Interviewer: The target is an anti-sigma factor antagonist from Streptomyces.

Target sequence: MARETAGPARNSHRPAVTDQPSPTSRHPATEPDERGPISVPPSYEPLHVEIVSLRDHVLVRVRGELDCDTGPDLFATLAPLAHHRVELDFSQVHFMDSTGLNILRSQRRASRQAGGDLCLRLYTPPVRRVLDVTRTFDYLTAPCDA

Starting minibinder: SRSELKAFLRLLNALLDEFEDEDSEAAKEVKRVLEDGYAELNEELANPDSSDPEQRELVRRVFAEVEAALKKYQ

Structure prediction before any mutation:
């Protein structure tokens, strides 16, 4: 059966504080905060990208967070598609900031110059908010022409 | 720092989600304060000349404005 354990990462459901159990035994003490070569808990959700080639266009589904740390990965995926008609599905993107938005804006411009296009078809309230405050909603959600 | 700005954006997003379906005039005022702060934080994130002291001061000011708006709403 499953092993344990992923170790002391029984940082069960709750993010924040550590509810440290009283160490009443010494077996294998697990000190989550002063451990050896440890994996650091991620502070950001990684970016995942799925590409679906359809008859008339490419659908790109993105999940996770888009910012200056993850944006280069998205750019690396989108740049080879610049000559295609690309529709972005951000329905699973639950955080985006202005640095992430700048990557989308730059890619749409580059795709149009390469003979393709790219538009944002689906999005979440956090994504919509950054589009609204930067006044890029109409630009990025306008349908692809190509 | 940039991490502090992003953490505060996540907080503002959560607050805006809480008020998304509220249409009262009191809720609209809270939303306006939240949206103004959200815009300022995003503008600061895009500013290449932004410094840590400037970012902390912005966070402090926006936090105070949001806190005051929430207190009036209650």
């Amino acid at each position: 059966m499953a092993r344990e354990t992923a170790g002391p990462a029984r940082n069960s459901h709750r993010p924040a504080v550590t509810d440290q159990p009283s160490p009443t035994s010494r077996h294998p003490a697990t000190e989550p905060d002063e451990r050896g070569p440890i994996s650091v808990p991620p502070s950001y959700e990684p970016l995942h990208v799925e590409i679906v080639s359809l008859r008339d266009h490419v659908l790109v589904r993105v999940r996770g967070e888009l910012d200056c740390d993850t944006g280069p990965d998205l750019f690396a995926t989108l740049a080879p598609l610049a000559h295609h008609r690309v529709e972005l599905d951000f329905s699973q993107v639950h955080f985006m900031d202005s640095t992430g938005l700048n990557i989308l804006r730059s890619q749409r411009r580059a795709s149009r110059q390469a003979g393709g296009d790219l538009c944002l078809r689906l999005y979440t309230p956090p994504v919509r908010r950054v589009l609204d405050v930067t006044r890029t909603f109409d630009y990025l959600t306008a349908p692809c022409d190509a | 720092s940039r991490s502090e700005l992003k953490a505060f954006l996540r907080l503002l997003n959560a607050l805006l989600d809480e008020f998304e379906d509220e249409d009262s005039e009191a809720a609209k005022e809270v939303k306006r304060v939240l949206e103004d702060g959200y815009a300022e934080l995003n503008e600061e994130l895009a500013n290449p000349d932004s410094s840590d002291p400037e970012q902390r001061e912005l966070v402090r000011r926006v936090f105070a404005e949001v806190e005051a708006a929430l207190k009036k709403y209650q």

Designer: All structures and changes in binding here are computed, not measured, and reflect how a structure prediction model rates each variant's interface.

Interviewer: The first round substitutes K6W in the binder. What happens?

Designer: It ranks far worse than the starting design. K6, in the first helix, forms salt bridges with target D67 and D69 and lies against target F95. With tryptophan, the model cannot place the binder reliably. A bulky, neutral ring probably suits this acidic loop poorly, so lysine stays.

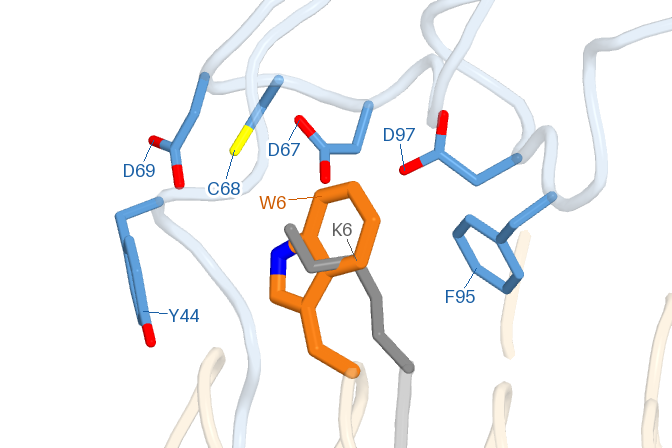
K6W near target D67, D69 and F95, with the old side chain gray, the new one orange and target residues blue. The close-ups each come from a single predicted structure, whose polar contacts are dashed; the discussion ignores those that don't recur across predictions.

Interviewer: What about L9I, a turn along the same helix?

Designer: It is predicted to strengthen binding, and this design becomes the parent. Both side chains rest on target F95, but isoleucine branches nearer the backbone, which may seat the helix differently. Binder Y38 moves its hydrogen bond from the backbone of target P126 to that of V130. Binder N42 adds a hydrogen bond to target S98 and K6 settles against target D67, while N13 leaves target P126.

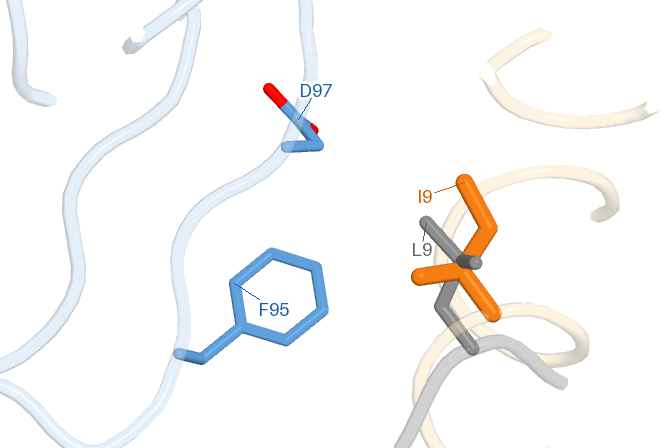
L9I beside target F95 and D97.

Interviewer: Next come R10K, A26E and S51T together.

Designer: They rank worse and are dropped. Lysine keeps arginine's salt bridge to target E65 and its contact with F95, while the other positions stay off the interface. Binder K6 trades target D69 for E65, N42 loses a hydrogen bond to target S98, and L45 leaves target T99. No single substitution can be blamed.

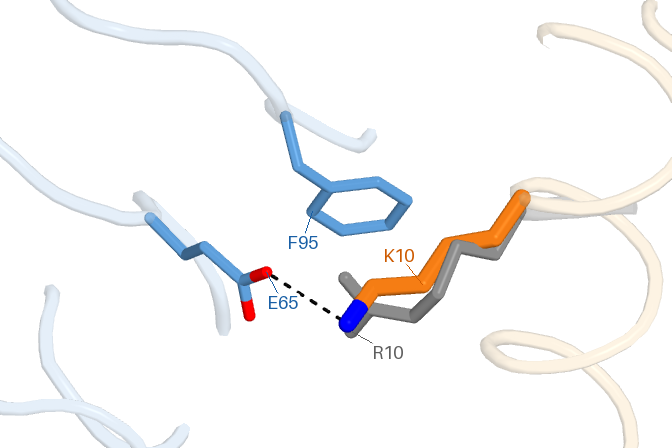
R10K with target E65 and F95.

Interviewer: And R10K with A14R and L45V?

Designer: This combination ranks better and becomes the parent. K10 again holds target E65 and F95, and R14 makes no lasting contact. In the second helix, the smaller V45 touches target D97 and T99, as leucine does. Binder N13 regains target P126, while K6 and N42 change much as in the previous round. The contacts don't clearly explain the gain or say which substitution supplies it.

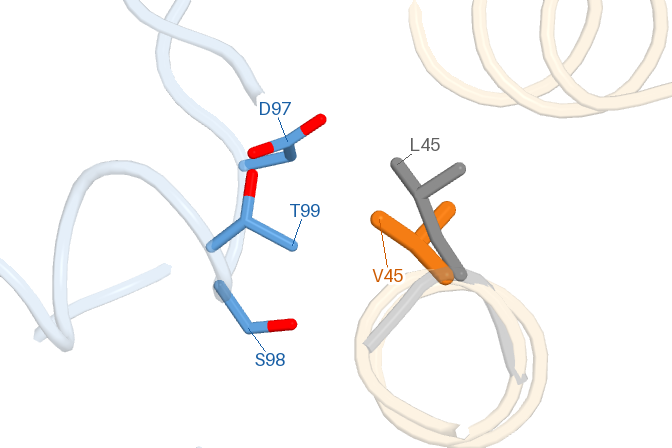
L45V near target D97, S98 and T99, with the old binder overlaid on the new pose.

Interviewer: How do R2I, I9V and A39V fare?

Designer: Far worse, with no dependable binding arrangement. In the parent, R2 touches target C68, I9 meets F95 and A39 meets V133. Valine may be too short at position 9 or too bulky at 39, but the effects can't be separated.

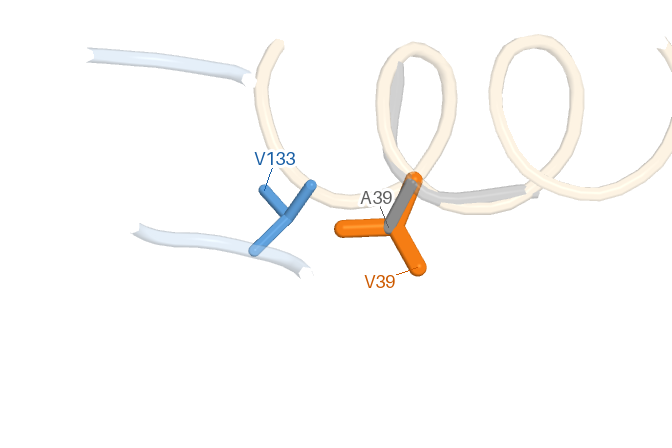
A39V beside target V133, overlaid on the parent's pose.

Interviewer: Suppose the substitutions are K10I, E20N and Y38E.

Designer: Predicted binding weakens greatly, and the binder's placement becomes uncertain. Isoleucine cannot keep K10's salt bridge to target E65. Glutamate puts a charge where Y38 covers target R129, V130 and V133, a partly nonpolar patch. Either could hurt, whereas E20 has no steady contact in this parent.

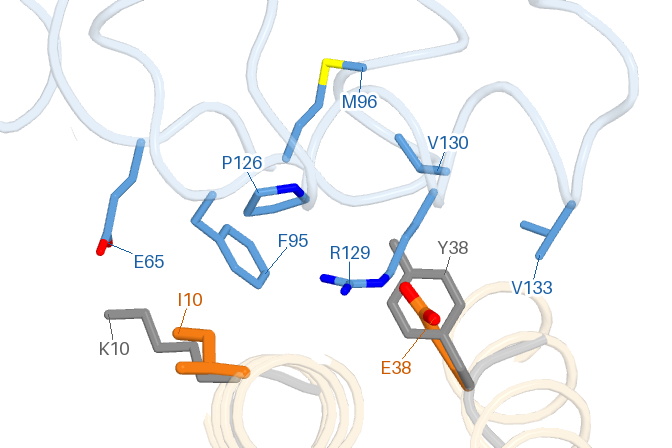
Y38E and K10I on the parent's pose, with target E65, F95, R129, V130 and V133.

Interviewer: What do L16Q, D17Q and A46D do?

Designer: They rank much worse, and the binder sits differently. Q16 still lies along target R129, but Q17 only grazes it, lacking the charge for aspartate's salt bridge. Position 46 goes from brushing target S98, T99 and N102 to hydrogen bonding with N102. That new bond doesn't rescue the combination.

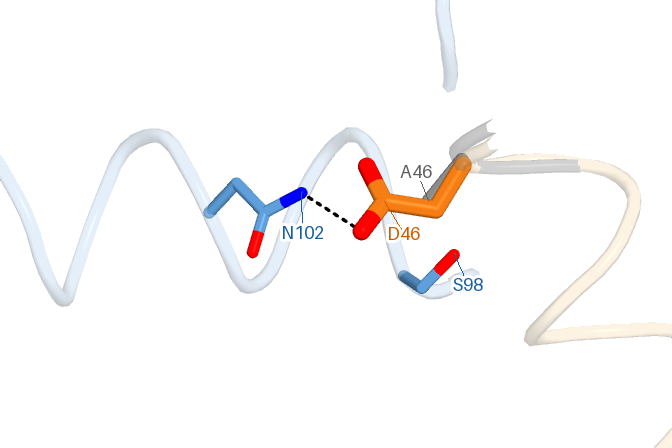
A46D near target S98 and N102, with the old binder overlaid on the new pose.

Interviewer: And L16Y alone?

Designer: It is predicted to weaken binding sharply. Tyrosine lies against target R129, as leucine does, but binder Y38 shifts its hydrogen bond from the backbone of target V130 back to P126, and N42 loses its close fit against target S98. Perhaps the larger ring disturbs its neighbors in this parent, which keeps leucine.

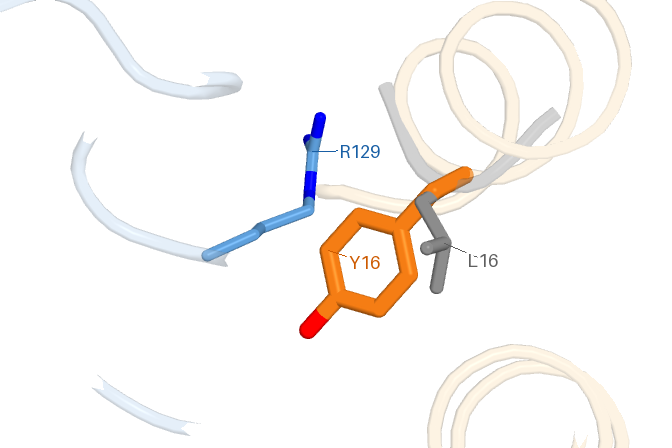
L16Y with target R129.

Interviewer: The next round combines K6R, K10Q and A46Y.

Designer: The ranking falls a long way, and no trustworthy complex emerges. In the parent, K6 pairs with target E65 and D67, and K10 with E65. Arginine keeps the charge in a different shape, while glutamine removes it. Tyrosine might also crowd target S98, T99 and N102, which A46 just reaches.

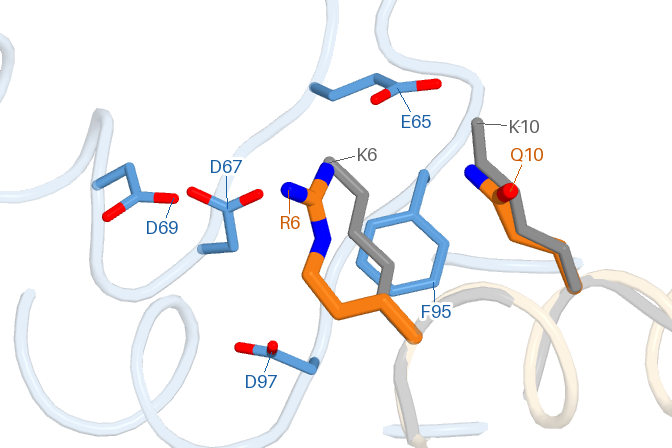
K6R and K10Q on the parent's pose, near target E65, D67 and F95.

Interviewer: How about I9V, Y38D and V45Q?

Designer: These rank far worse too, without a settled position on the target. They shorten the side chain on target F95, replace the ring over R129, V130 and V133 with a small acid, and put a polar group by D97 and T99. Lost nonpolar contact is a plausible common thread.

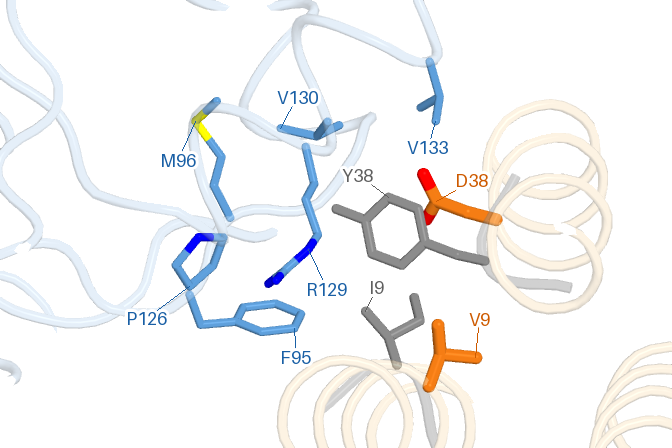
Y38D and I9V on the parent's pose, with target F95, R129, V130 and V133.

Interviewer: What does E35S change?

Designer: It ranks about level with the parent, which is retained. Neither residue at this position in the second helix makes steady contact with the target, so the charge seems dispensable here.

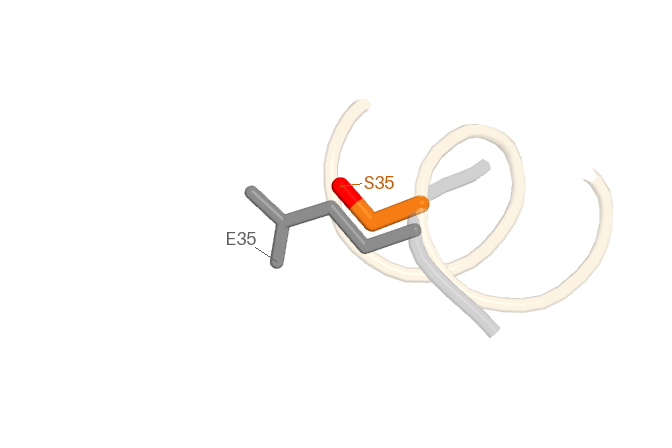
E35S, with no target residue near enough to show.

Interviewer: Now L16Y, Y38L and N42Q together?

Designer: Binding is predicted to strengthen, giving a new parent. Y16 lies along target R129. L38 also touches R129 but gives up tyrosine's contacts with V130 and V133, and binder A39 eases away from V133. The longer Q42 keeps asparagine's backbone-mediated hydrogen bonds with target S98, adds another to S98, and reaches D97 and V130.

Since L16Y alone ranks far worse, its companions matter. A smaller residue at 38 may make room for the ring while glutamine takes over at V130, though neither is tested separately.

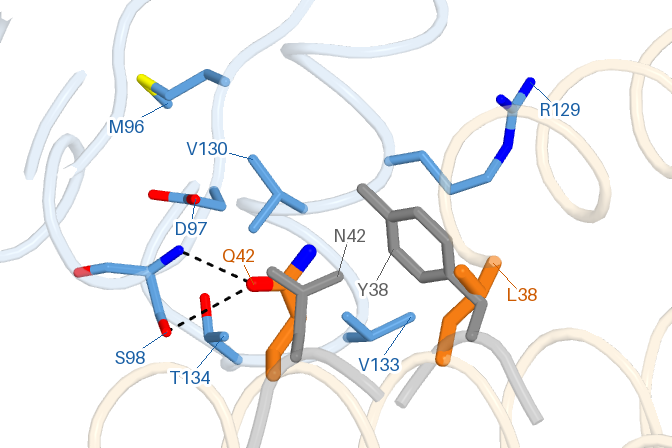
N42Q and Y38L among target D97, S98, R129, V130 and V133.

Interviewer: From there, what about K6A, E20D and A46I?

Designer: They rank far worse, leaving the docking unresolved. Alanine cannot reproduce K6's links to target E65, D67 and F95. In this parent, E20 forms a salt bridge with target R129, and A46 hydrogen bonds through its backbone to target S98. A shorter acid and a bulkier neighbor for S98 could each add to the loss.

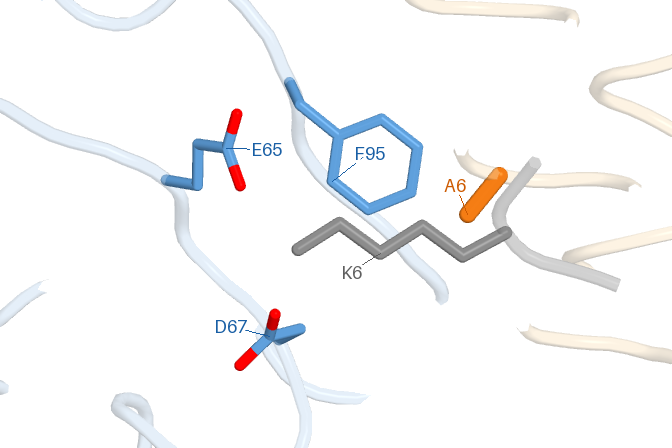
K6A with target E65, D67 and F95.

Interviewer: And E20D alongside A39V and V45H?

Designer: Predicted binding is much weaker. D20 loses the salt bridge to target R129, presumably for lack of reach. V39 gains firmer contact with target V133, and H45 hydrogen bonds to target D97, which valine only touches, and extends to D67 and F95. Binder A46 also leans on target D97 and S98. However, L38 leaves target R129, and Q42 loses target V130 and a backbone hydrogen bond to S98. The new contacts apparently fail to make up for the old.

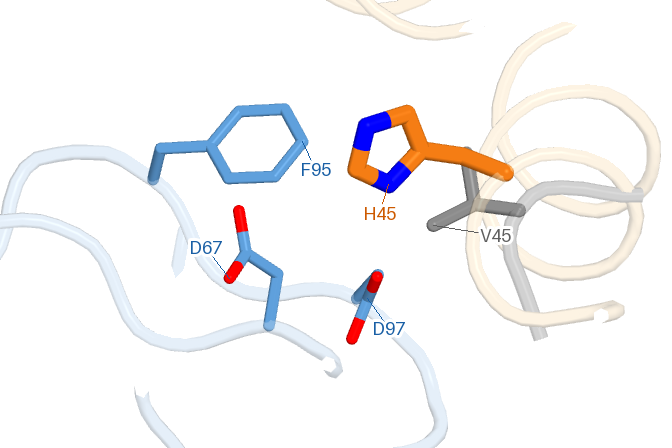
V45H by target D67, F95 and D97, with the old binder overlaid on the new pose.

Interviewer: What comes of N13E, Y16E and V45R?

Designer: A far worse ranking, and no clear placement. Acids near target R129 and an arginine near target D97 sound complementary. Yet they replace N13's hydrogen bond and Y16's ring contact with R129, plus V45's compact fit against D97. More acids beside binder D17 and E20 may also repel one another.

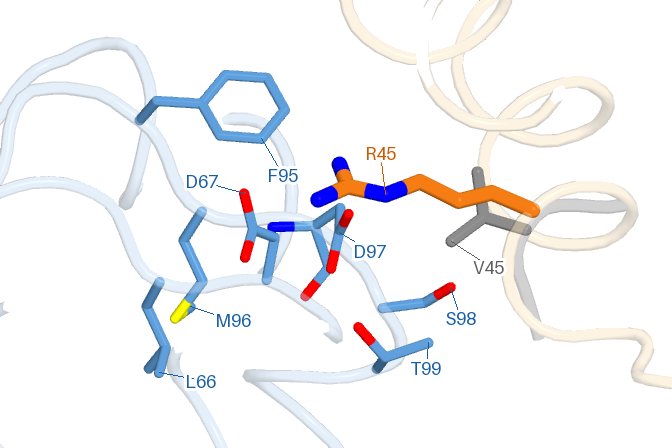
V45R on the parent's pose, near target D67, F95 and D97.

Interviewer: Take D17S, E20D and V45A next.

Designer: The model predicts far weaker binding and cannot settle on a complex. D17 and E20 both pair with target R129, so removing one charge and shortening the other probably undermines that site. Alanine also offers target D97 less surface than valine does.

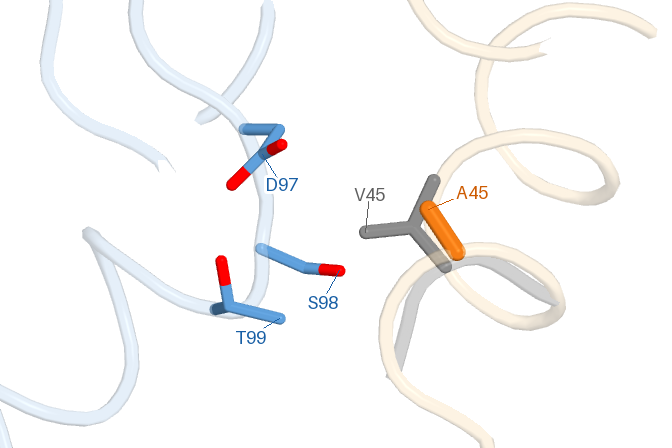
V45A on the parent's pose, beside target D97, S98 and T99.

Interviewer: What about D52R, in the third helix?

Designer: It ranks far worse. Neither residue holds a contact with the target, so the interface doesn't explain this. Reversing the charge might affect the binder's own fold, but that is conjecture.

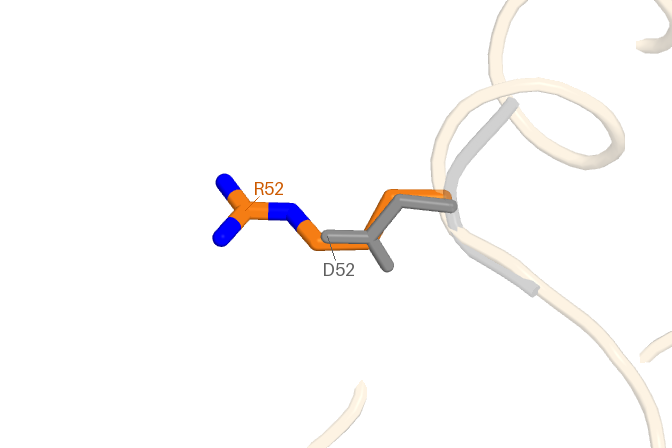
D52R, with no target residue in drawing range.

Interviewer: And S3A, near the start of the first helix?

Designer: Predicted binding is essentially unchanged, and the parent stays. Neither serine nor alanine engages the target, consistent with the hydroxyl contributing little.

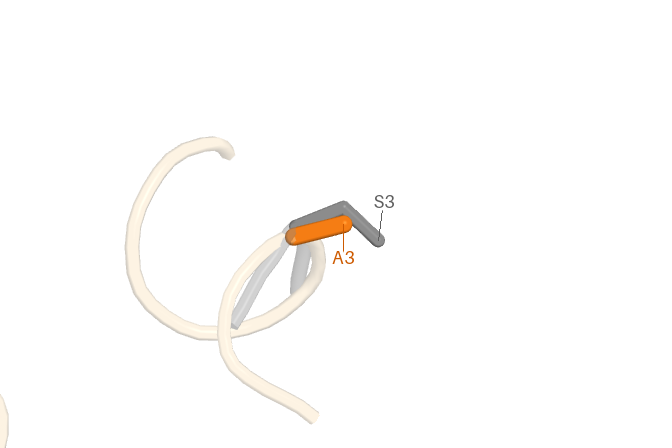
S3A, with no target residue close by.

Interviewer: How do R2V, D17H and E35I compare with the parent?

Designer: They rank much worse, with the binder's position in doubt. R2 only skims target C68 and T99, and E35 skims V133. Histidine cannot replace D17's salt bridge to target R129, making it the likeliest cause, though it isn't isolated.

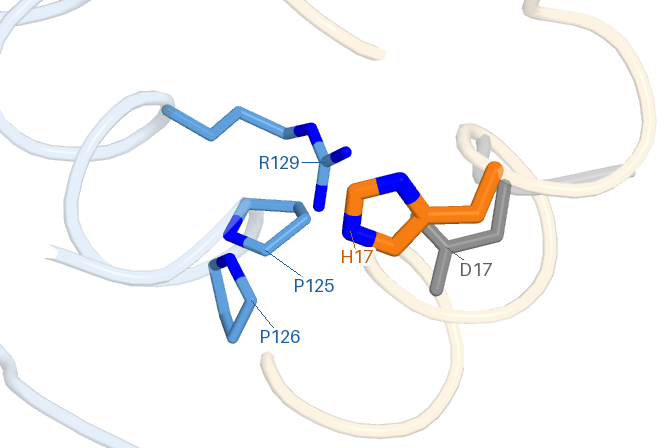
D17H on the parent's pose, near target P125, P126 and R129.

Interviewer: Which design is best overall?

Designer: The one carrying L9I, R10K, A14R, L16Y, Y38L, N42Q and L45V. It ranks far better than the start, and its interface is predicted with confidence.

Final sequence: SRSELKAFIKLLNRLYDEFEDEDSEAAKEVKRVLEDGLAELQEEVANPDSSDPEQRELVRRVFAEVEAALKKYQ

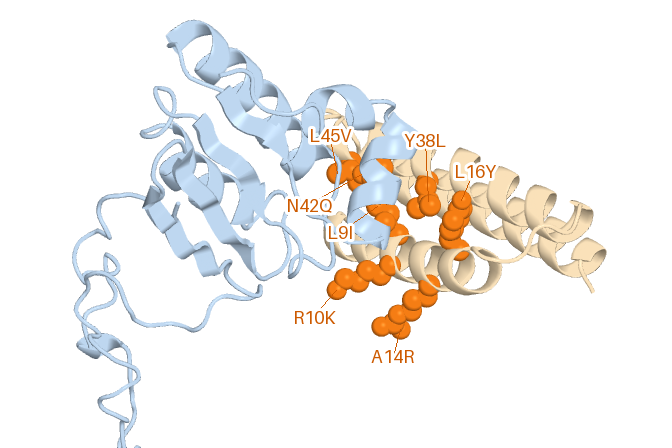
The final complex, with the target pale blue, the binder pale orange and side chains differing from the start as orange spheres.

Interviewer: What does this target want from a binder?

Designer: The predictions favor positive side chains at binder positions 6 and 10, here lysines, pairing with target E65 and D67 and flanking F95. Isoleucine is preferred to leucine at 9, also against F95. Around target R129, they favor a hydrogen bond from N13, acids at 17 and 20, with the longer glutamate at 20, and Y16 when accompanied by L38 and Q42. That glutamine spans target D97, S98 and V130, supported by compact V45 at D97 and A46 at S98.

They disfavor tryptophan at 6, tyrosine at 16 without its companions, and arginine at 52, even though it is off the interface. Combinations that remove the salt bridges, put an acid at 38 or enlarge 46 also rank poorly, although individual blame there remains uncertain.